# Designing a minibinder against the ribonuclease P protein

The target is the protein component of ribonuclease P from Acidobacteriota, part of the enzyme that trims precursor tRNAs.

Target sequence: MYADLRLRKHADFQSVYGRSRKQHARQMAYFFAPREDEGTGPRVGLTVGKVMGKAHDRNRIKRRLRAAIRANAALLTSPVDVILHPRRSVLEVEFEKLKADVADVFRAVQRSASRARS

Starting binder, 94 residues: MEMTDDELFEAVNEILDELEERPTEEILFRLVDLIDSVDGPLSNQLSYEIHHPFGDPDEFEDPPTYTPEQEAIRARYVLTVLARLGKALEAIYQ

Computed backbone of the complex, before any changes:
Amino acid sequence: MYADLRLRKHADFQSVYGRSRKQHARQMAYFFAPREDEGTGPRVGLTVGKVMGKAHDRNRIKRRLRAAIRANAALLTSPVDVILHPRRSVLEVEFEKLKADVADVFRAVQRSASRARS
Amino acid sequence: MEMTDDELFEAVNEILDELEERPTEEILFRLVDLIDSVDGPLSNQLSYEIHHPFGDPDEFEDPPTYTPEQEAIRARYVLTVLARLGKALEAIYQ
Repeated sequence: MYADLRLRKHADFQSVYGRSRKQHARQMAYFFAPREDEGTGPRVGLTVGKVMGKAHDRNRIKRRLRAAIRANAALLTSPVDVILHPRRSVLEVEFEKLKADVADVFRAVQRSASRARS
Repeated sequence: MEMTDDELFEAVNEILDELEERPTEEILFRLVDLIDSVDGPLSNQLSYEIHHPFGDPDEFEDPPTYTPEQEAIRARYVLTVLARLGKALEAIYQ
């Protein structure tokens, strides 16, 4: 279920960037905004471009973050779009720490999304 | 961190000057860290565009489009940065 709830369209990424401001966490910068479509669950987007290094390193960053996202999926329940911009430290940080830092991000996003709806 | 768009653009160009003289990952990652650490309209747009894989459609189903506000930021700042960065990436990773 959550593995298929990813942002995949430039239009959705660009809408989030235009409706939010950058937030900062230990291993990543992030952005979020309410979903603009009829979907009810969260979507998480990730971009890791050529500026982040060679293909092997980029693939490792993606794998580690997607695993941490899956581990924390229950923390996001609102119809919110979230974008994560990993730092290179994701390559080397201990996975339990990465998982905890993603959890902190998801909790912050969920708190903000819940307040906006009430 | 807070910077005006003009201040960020100037700081980015200074690092791009270094990168063109010495195309290394050390300098490249310093540039990426600067852009990702700043908050603001230019930084948001740069963060998206430098992390979007140049010519890599695997993550996206559609072509990029931009609002008039994003196009203004692109014309004033972003297109210059992307052109210079693209050349540097070729020099680093050929």

The target's site mixes basic residues (R8, R21, K22, R87, R88) with two partly nonpolar patches, one around H10 and F13, the other around V51 and M52. All structures and binding effects here are computed, not measured. Each round starts from the best design so far, and only improvements carry forward.

## Round 1: V32F and I35N

In binder helix 2, V32 rests against target V51, and the I35 backbone hydrogen-bonds to target K22. After V32F and I35N, the binder is predicted to hold the target more loosely than the starting design does. Both contacts survive, but binder L85 leaves target V51, perhaps displaced by the larger ring.

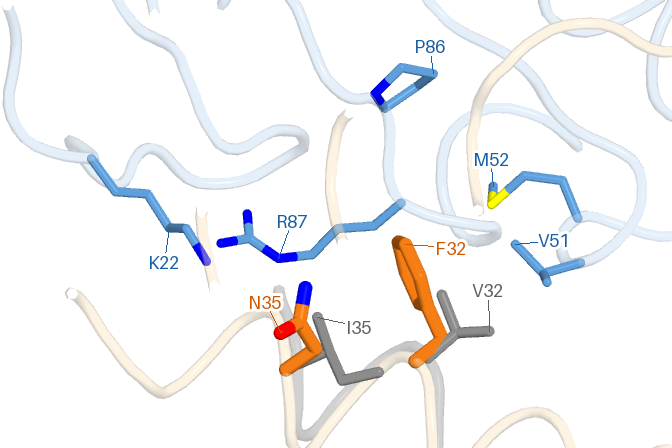
V32F and I35N near target K22 and V51, with old side chains gray, new ones orange and target residues blue. Dashes in these pictures mark polar contacts in a single prediction; a bond that most other predictions lack is treated as absent in the text.

## Round 2: L28F, D36H, F54V and E61D

Binder L28, F54 and E61 contact target V51, K50 and R8, respectively, while binder D36 grazes target K22 and R87. According to the model, these mutations likely diminish binding greatly. No reliable pose emerges, so the cause cannot be traced.

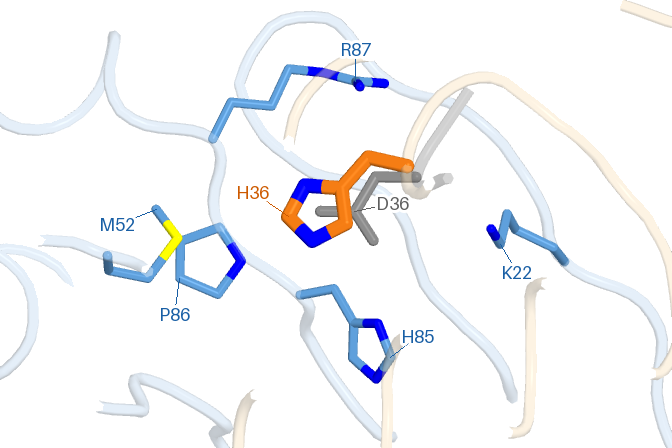
D36H near target K22, H85 and R87.

## Round 3: H51Y

H51, in binder helix 3, lies against target M52 and H85 and shares a backbone hydrogen bond with target G49. After H51Y, the predicted affinity is about the same. Tyrosine touches target V51 and H85 and bonds backbone to backbone with target V48 and G49, suggesting that either ring fits.

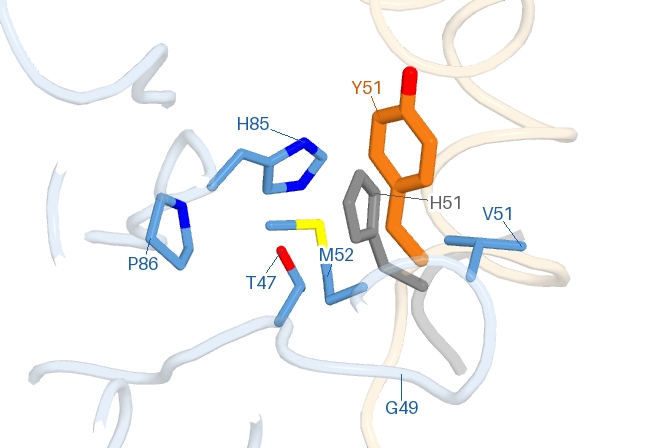
H51Y near target G49, V51 and H85.

## Round 4: Y66V and L85E

Binder loop residue Y66 touches target Q14, and L85, in binder helix 4, touches target V51. The computed outcome of Y66V and L85E is a large loss of engagement, with no dependable pose. A carboxylate beside valine may be costly, since it gives up water without gaining a partner, but Y66V could also contribute.

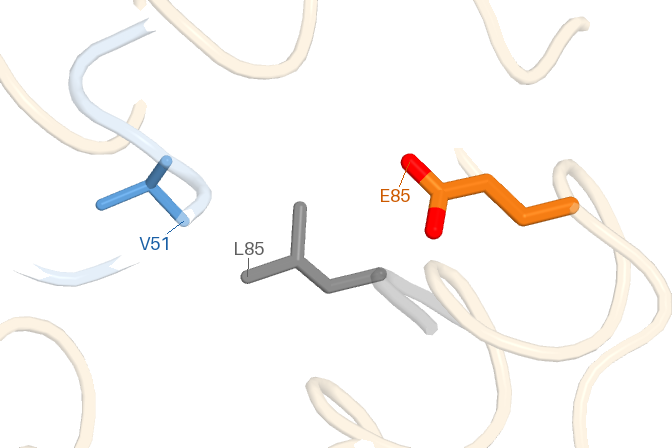
L85E beside target V51, laid onto the earlier design's pose.

## Round 5: L28D and F60D

Binder L28 meets target V51 from helix 2, and binder loop residue F60 covers target K9, H10 and F13. Of the best design so far and this double-aspartate variant, the former is by far the better predicted binder. The variant cannot be placed reliably, plausibly because charges replace hydrophobic groups at both patches.

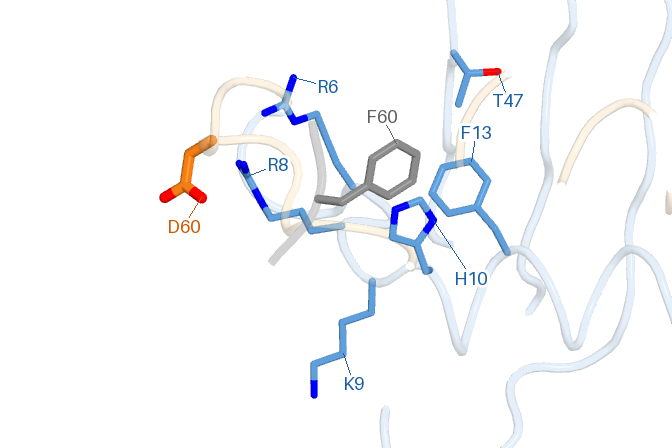
F60D near target H10 and F13, laid onto the earlier design's pose.

## Round 6: Y48K

Y48, in binder helix 3, hydrogen-bonds to target H10 and leans on target Q14 and Y17. After Y48K, the binder is expected to hold on about as tightly as before. Lysine still touches target Y17 and hydrogen-bonds to target Q14, so its long chain and polar tip may substitute for tyrosine.

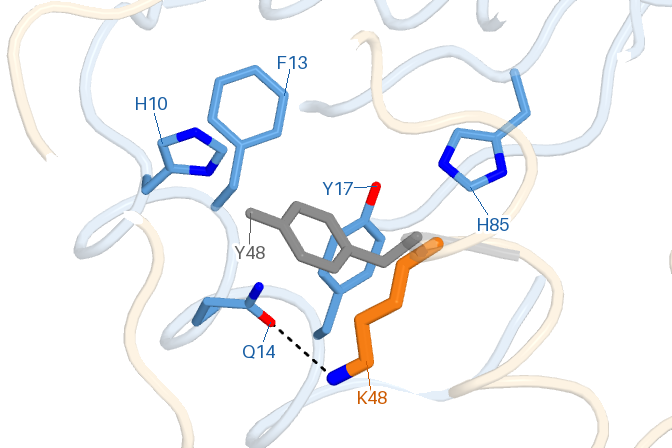
Y48K near target H10, Q14 and Y17.

## Round 7: L85M

Binder L85, which touches target V51, becomes methionine. From what the model says, this likely has little effect on binding. Methionine only brushes the valine, suggesting that close contact here is dispensable, at least while the side chain stays nonpolar.

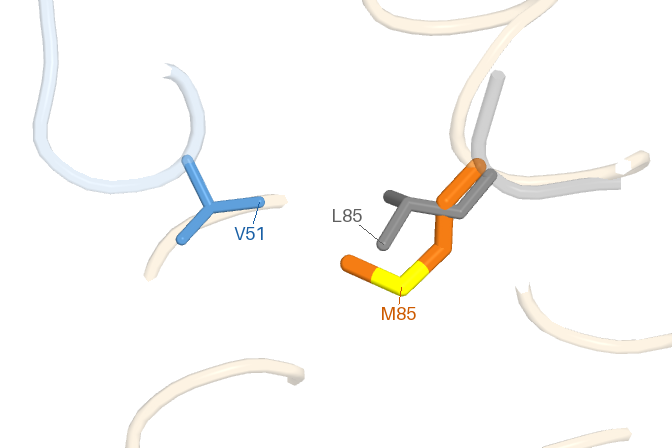
L85M beside target V51.

## Round 8: D39M, N44E, I50R and E59P

Binder D39 and E59 form salt bridges with target R21 and R66. In binder helix 3, N44 contacts target S20 and F31, and I50 touches target V51. After these mutations, predicted affinity is much lower, and the pose is uncertain. Removing two salt bridges or placing arginine beside valine could each contribute.

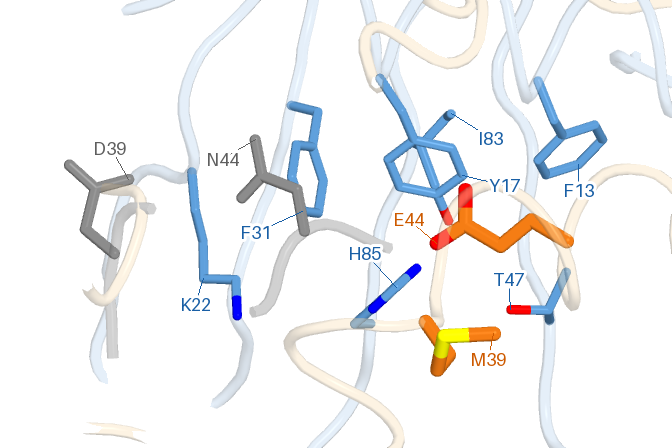
N44E and D39M near target Y17, K22 and F31, laid onto the earlier design's pose.

## Round 9: F54Y, F60E, P64A and Q70S

Binder F54 touches target K50, binder F60 and P64 share target H10, and binder Q70 grazes target Q14. The modelled result of mutating all four is a large loss of engagement, without a trustworthy pose. As in round 5, an acid at binder position 60 is a suspect, though neither round isolates it.

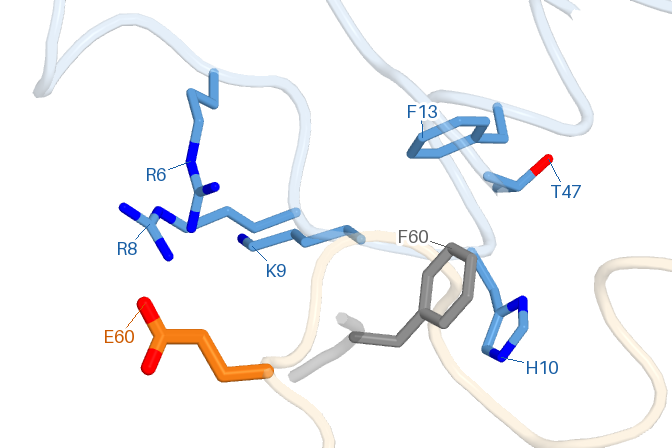
F60E near target H10 and F13, laid onto the earlier design's pose.

## Round 10: L42A, P53A, E59D and Q94E

Binder E59 pairs with target R66, binder P53 skims target V48 and G49, and binder L42 and Q94 make no lasting contact. Compared with the best design so far, the variant is the better predicted binder, and all four mutations carry forward.

Binder D59 loses the salt bridge, while binder D36 and D39 gain contacts with target K22, and the binder's S37 backbone bonds to target H24. Removing proline from helix 3 may let the binder settle differently, but no single mutation can be credited.

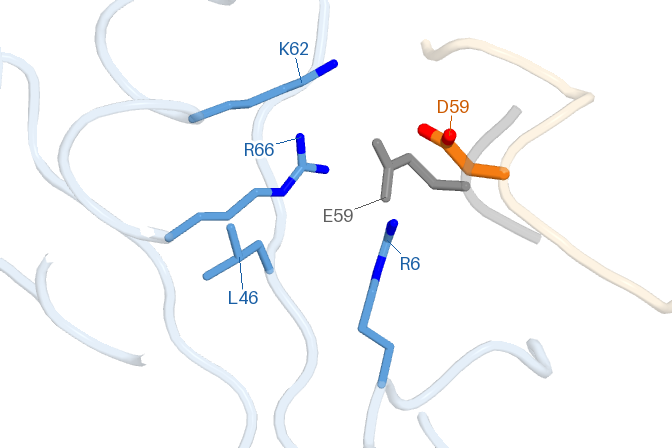
E59D near target R6, K62 and R66.

## Round 11: V38D

Binder loop residue V38 hydrogen-bonds through its backbone to target K22. After V38D, the binder is predicted to hold on more loosely. That bond persists, but binder S43 loses its own bond to the lysine. Aspartate may disturb the loop, so a nearby positive charge does not guarantee that an acid helps.

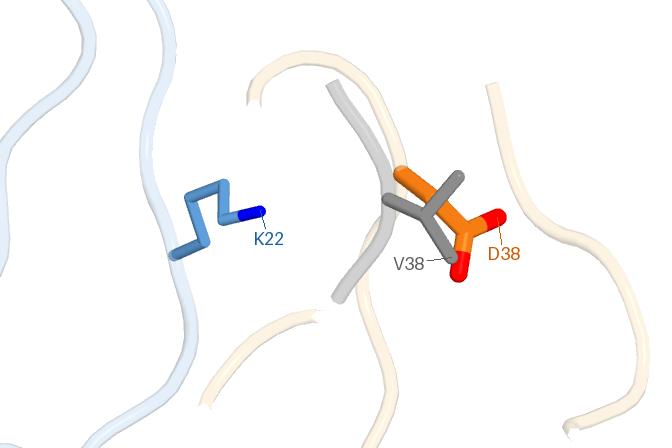
V38D beside target K22.

## Round 12: F29W, F54I, F60I and T65I

F29, in binder helix 2, spans target M52, G53 and R88. Binder F54, F60 and T65 contact target K50, the H10 patch and Q14, respectively. The model suggests that these mutations diminish binding. Tryptophan retains only target R88, and the isoleucines at binder positions 54 and 60 cover less surface, so poorer packing is a plausible cause.

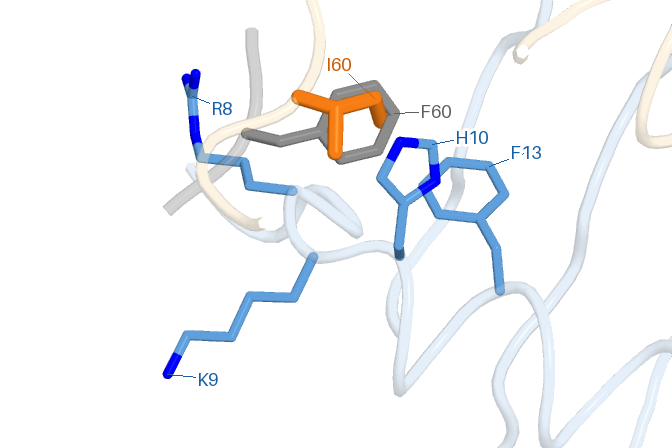
F60I near target K9, H10 and F13.

## Round 13: D33E and R76K

Neither D33, in binder helix 2, nor R76, in helix 4, contacts the target consistently. After D33E and R76K, computed affinity is higher, and both are kept. Binder E33 forms a salt bridge with target R87, and binder I50 regains target V51. Glutamate's extra methylene probably supplies the reach, although R76K could help indirectly.

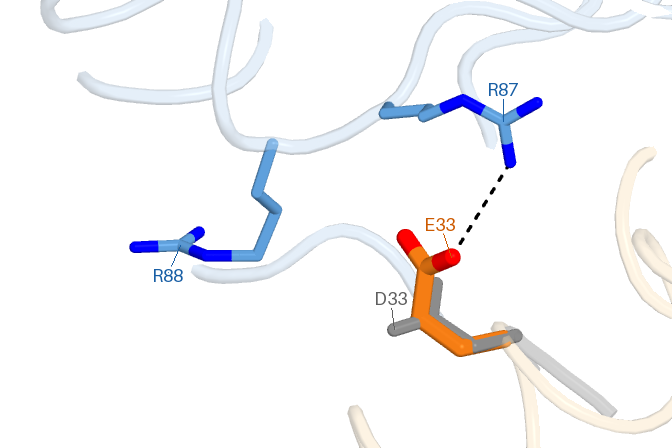
D33E near target R87 and R88.

## Round 14: V32W, I35Q, H52W and Q70L

Binder V32 and I35 contact target V51 and K22, binder H52 touches target H10, F13 and T47, and binder Q70 grazes target Q14. The predicted outcome of these mutations is a large loss of engagement. Binder W32 gains target M52 and H85, but binder F29 loses target M52 and G53, and binder E33 loses its bridge. Added bulk may displace useful neighbors.

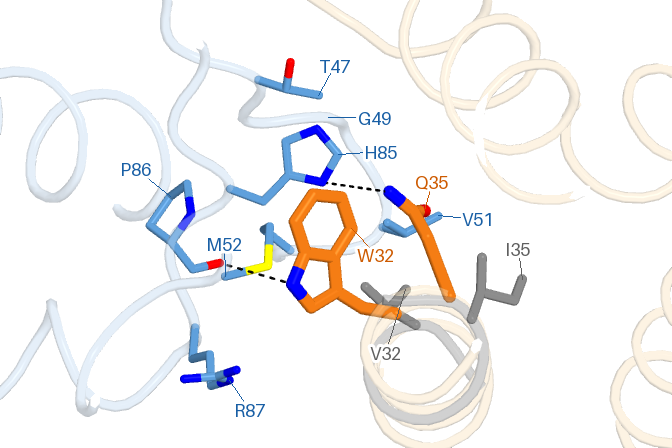
V32W and I35Q near target V51, M52 and H85.

## Round 15: F29W, D36P, I50V and F54Y

Binder F29 covers target M52, G53 and R88, while binder D36, I50 and F54 contact target K22, V51 and K50. Between this variant and the best design so far, the predictions strongly favor the latter. Tryptophan again keeps only target R88, and binder S37 loses its bond to target H24, perhaps because proline distorts helix 2.

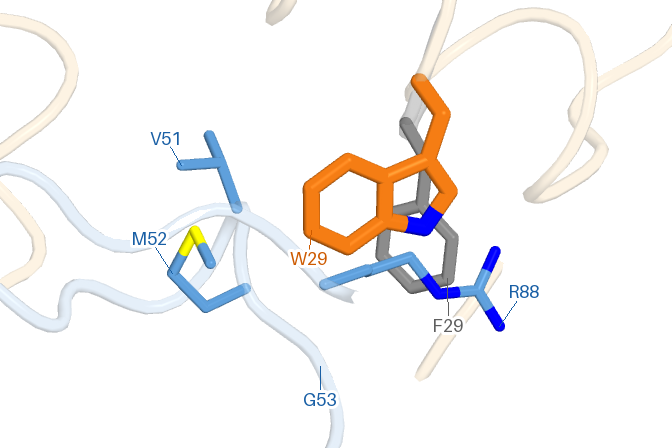
F29W near target M52, G53 and R88.

## Round 16: F29Y, H51Y, Q70E and A91R

Binder F29 and H51 share target M52, binder Q70 skims target Q14, and binder A91 makes no stable contact. After these mutations, the binder is expected to hold on far more loosely. Both tyrosines miss target M52, and binder E33 loses its bridge. H51Y alone is neutral in an earlier background, which casts suspicion on F29Y without isolating it.

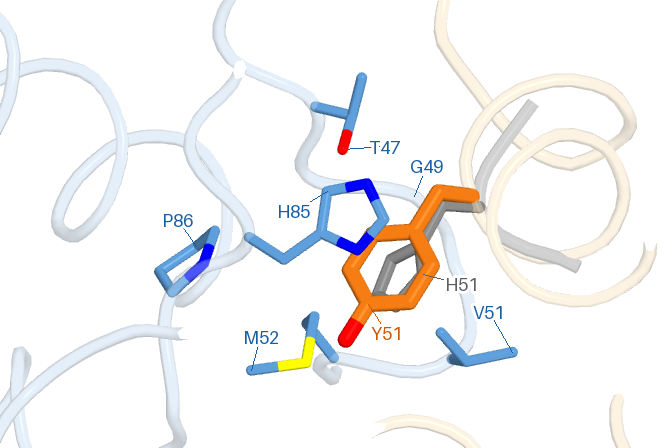
H51Y near target T47, M52 and H85.

## Round 17: Y66F and Y93R

Binder Y66 touches target Q14, and Y93, in binder helix 4, lies against target G53 and K54. By the model's account, Y66F with Y93R likely weakens binding. Phenylalanine keeps its contact, whereas arginine loses the packing and approaches target R58, suggesting charge repulsion.

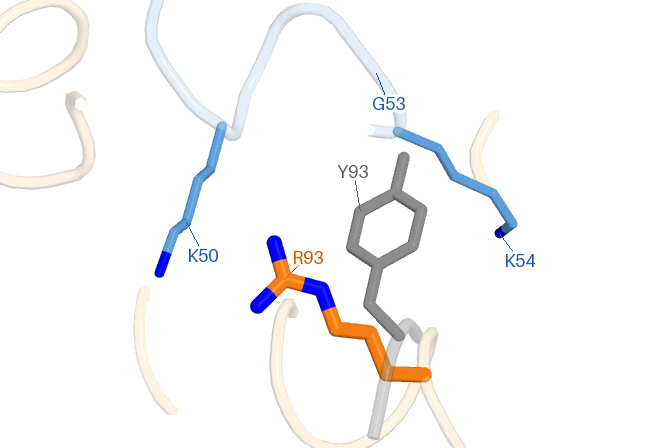
Y93R near target K50, G53 and K54.

## Round 18: F60L

Binder F60 sits against target K9, H10 and F13. After F60L, predicted affinity is higher, and the mutation is kept. Leucine contacts target R8, H10 and F13, while binder N44 and H51 gain hydrogen bonds to target K22 and G49. A smaller hydrophobic side chain may let the interface seat better.

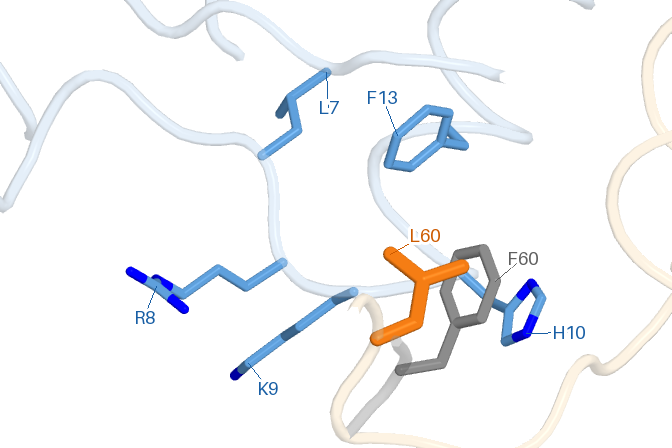
F60L near target R8, H10 and F13.

## The resulting design

The best design overall carries D33E, L42A, P53A, E59D, F60L, R76K and Q94E, and is predicted to bind far better than the start.

Final sequence: MEMTDDELFEAVNEILDELEERPTEEILFRLVELIDSVDGPASNQLSYEIHHAFGDPDDLEDPPTYTPEQEAIRAKYVLTVLARLGKALEAIYE

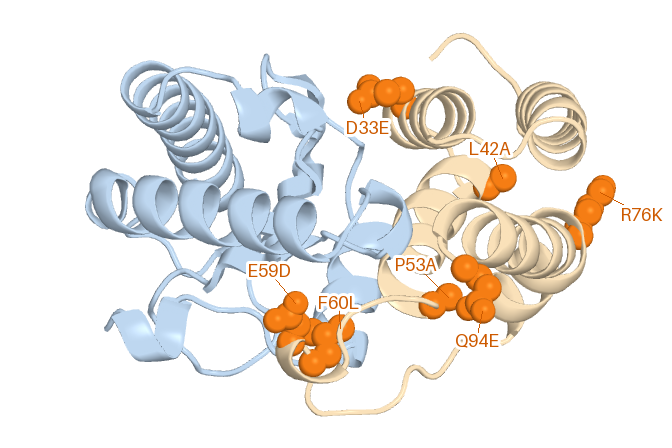
The final complex, with the target pale blue, the binder pale orange and side chains that differ from the start as orange spheres.

## What this target wants from a binder

The predictions favor nonpolar side chains around target V51, supplied by binder L28, V32, I50, F54, L85 and L89, with binder F29 and Y93 covering the adjoining surface. At target H10 and F13, they prefer leucine to phenylalanine at binder position 60, the only gain traced to one mutation.

Among polar contacts, they favor binder acids E33 and D39 facing target R87 and R21, and an undisturbed binder backbone at positions 35 to 38 bonding to target K22 and H24. Binder positions 48, 51 and 85 appear tolerant of lysine, tyrosine and methionine, respectively.

The predictions disfavor aspartate at binder position 38. Less certainly, because these mutations come in groups, they argue against larger rings at binder positions 29 and 32, acids at 28, 60 and 85, proline at 36, and arginine at 93.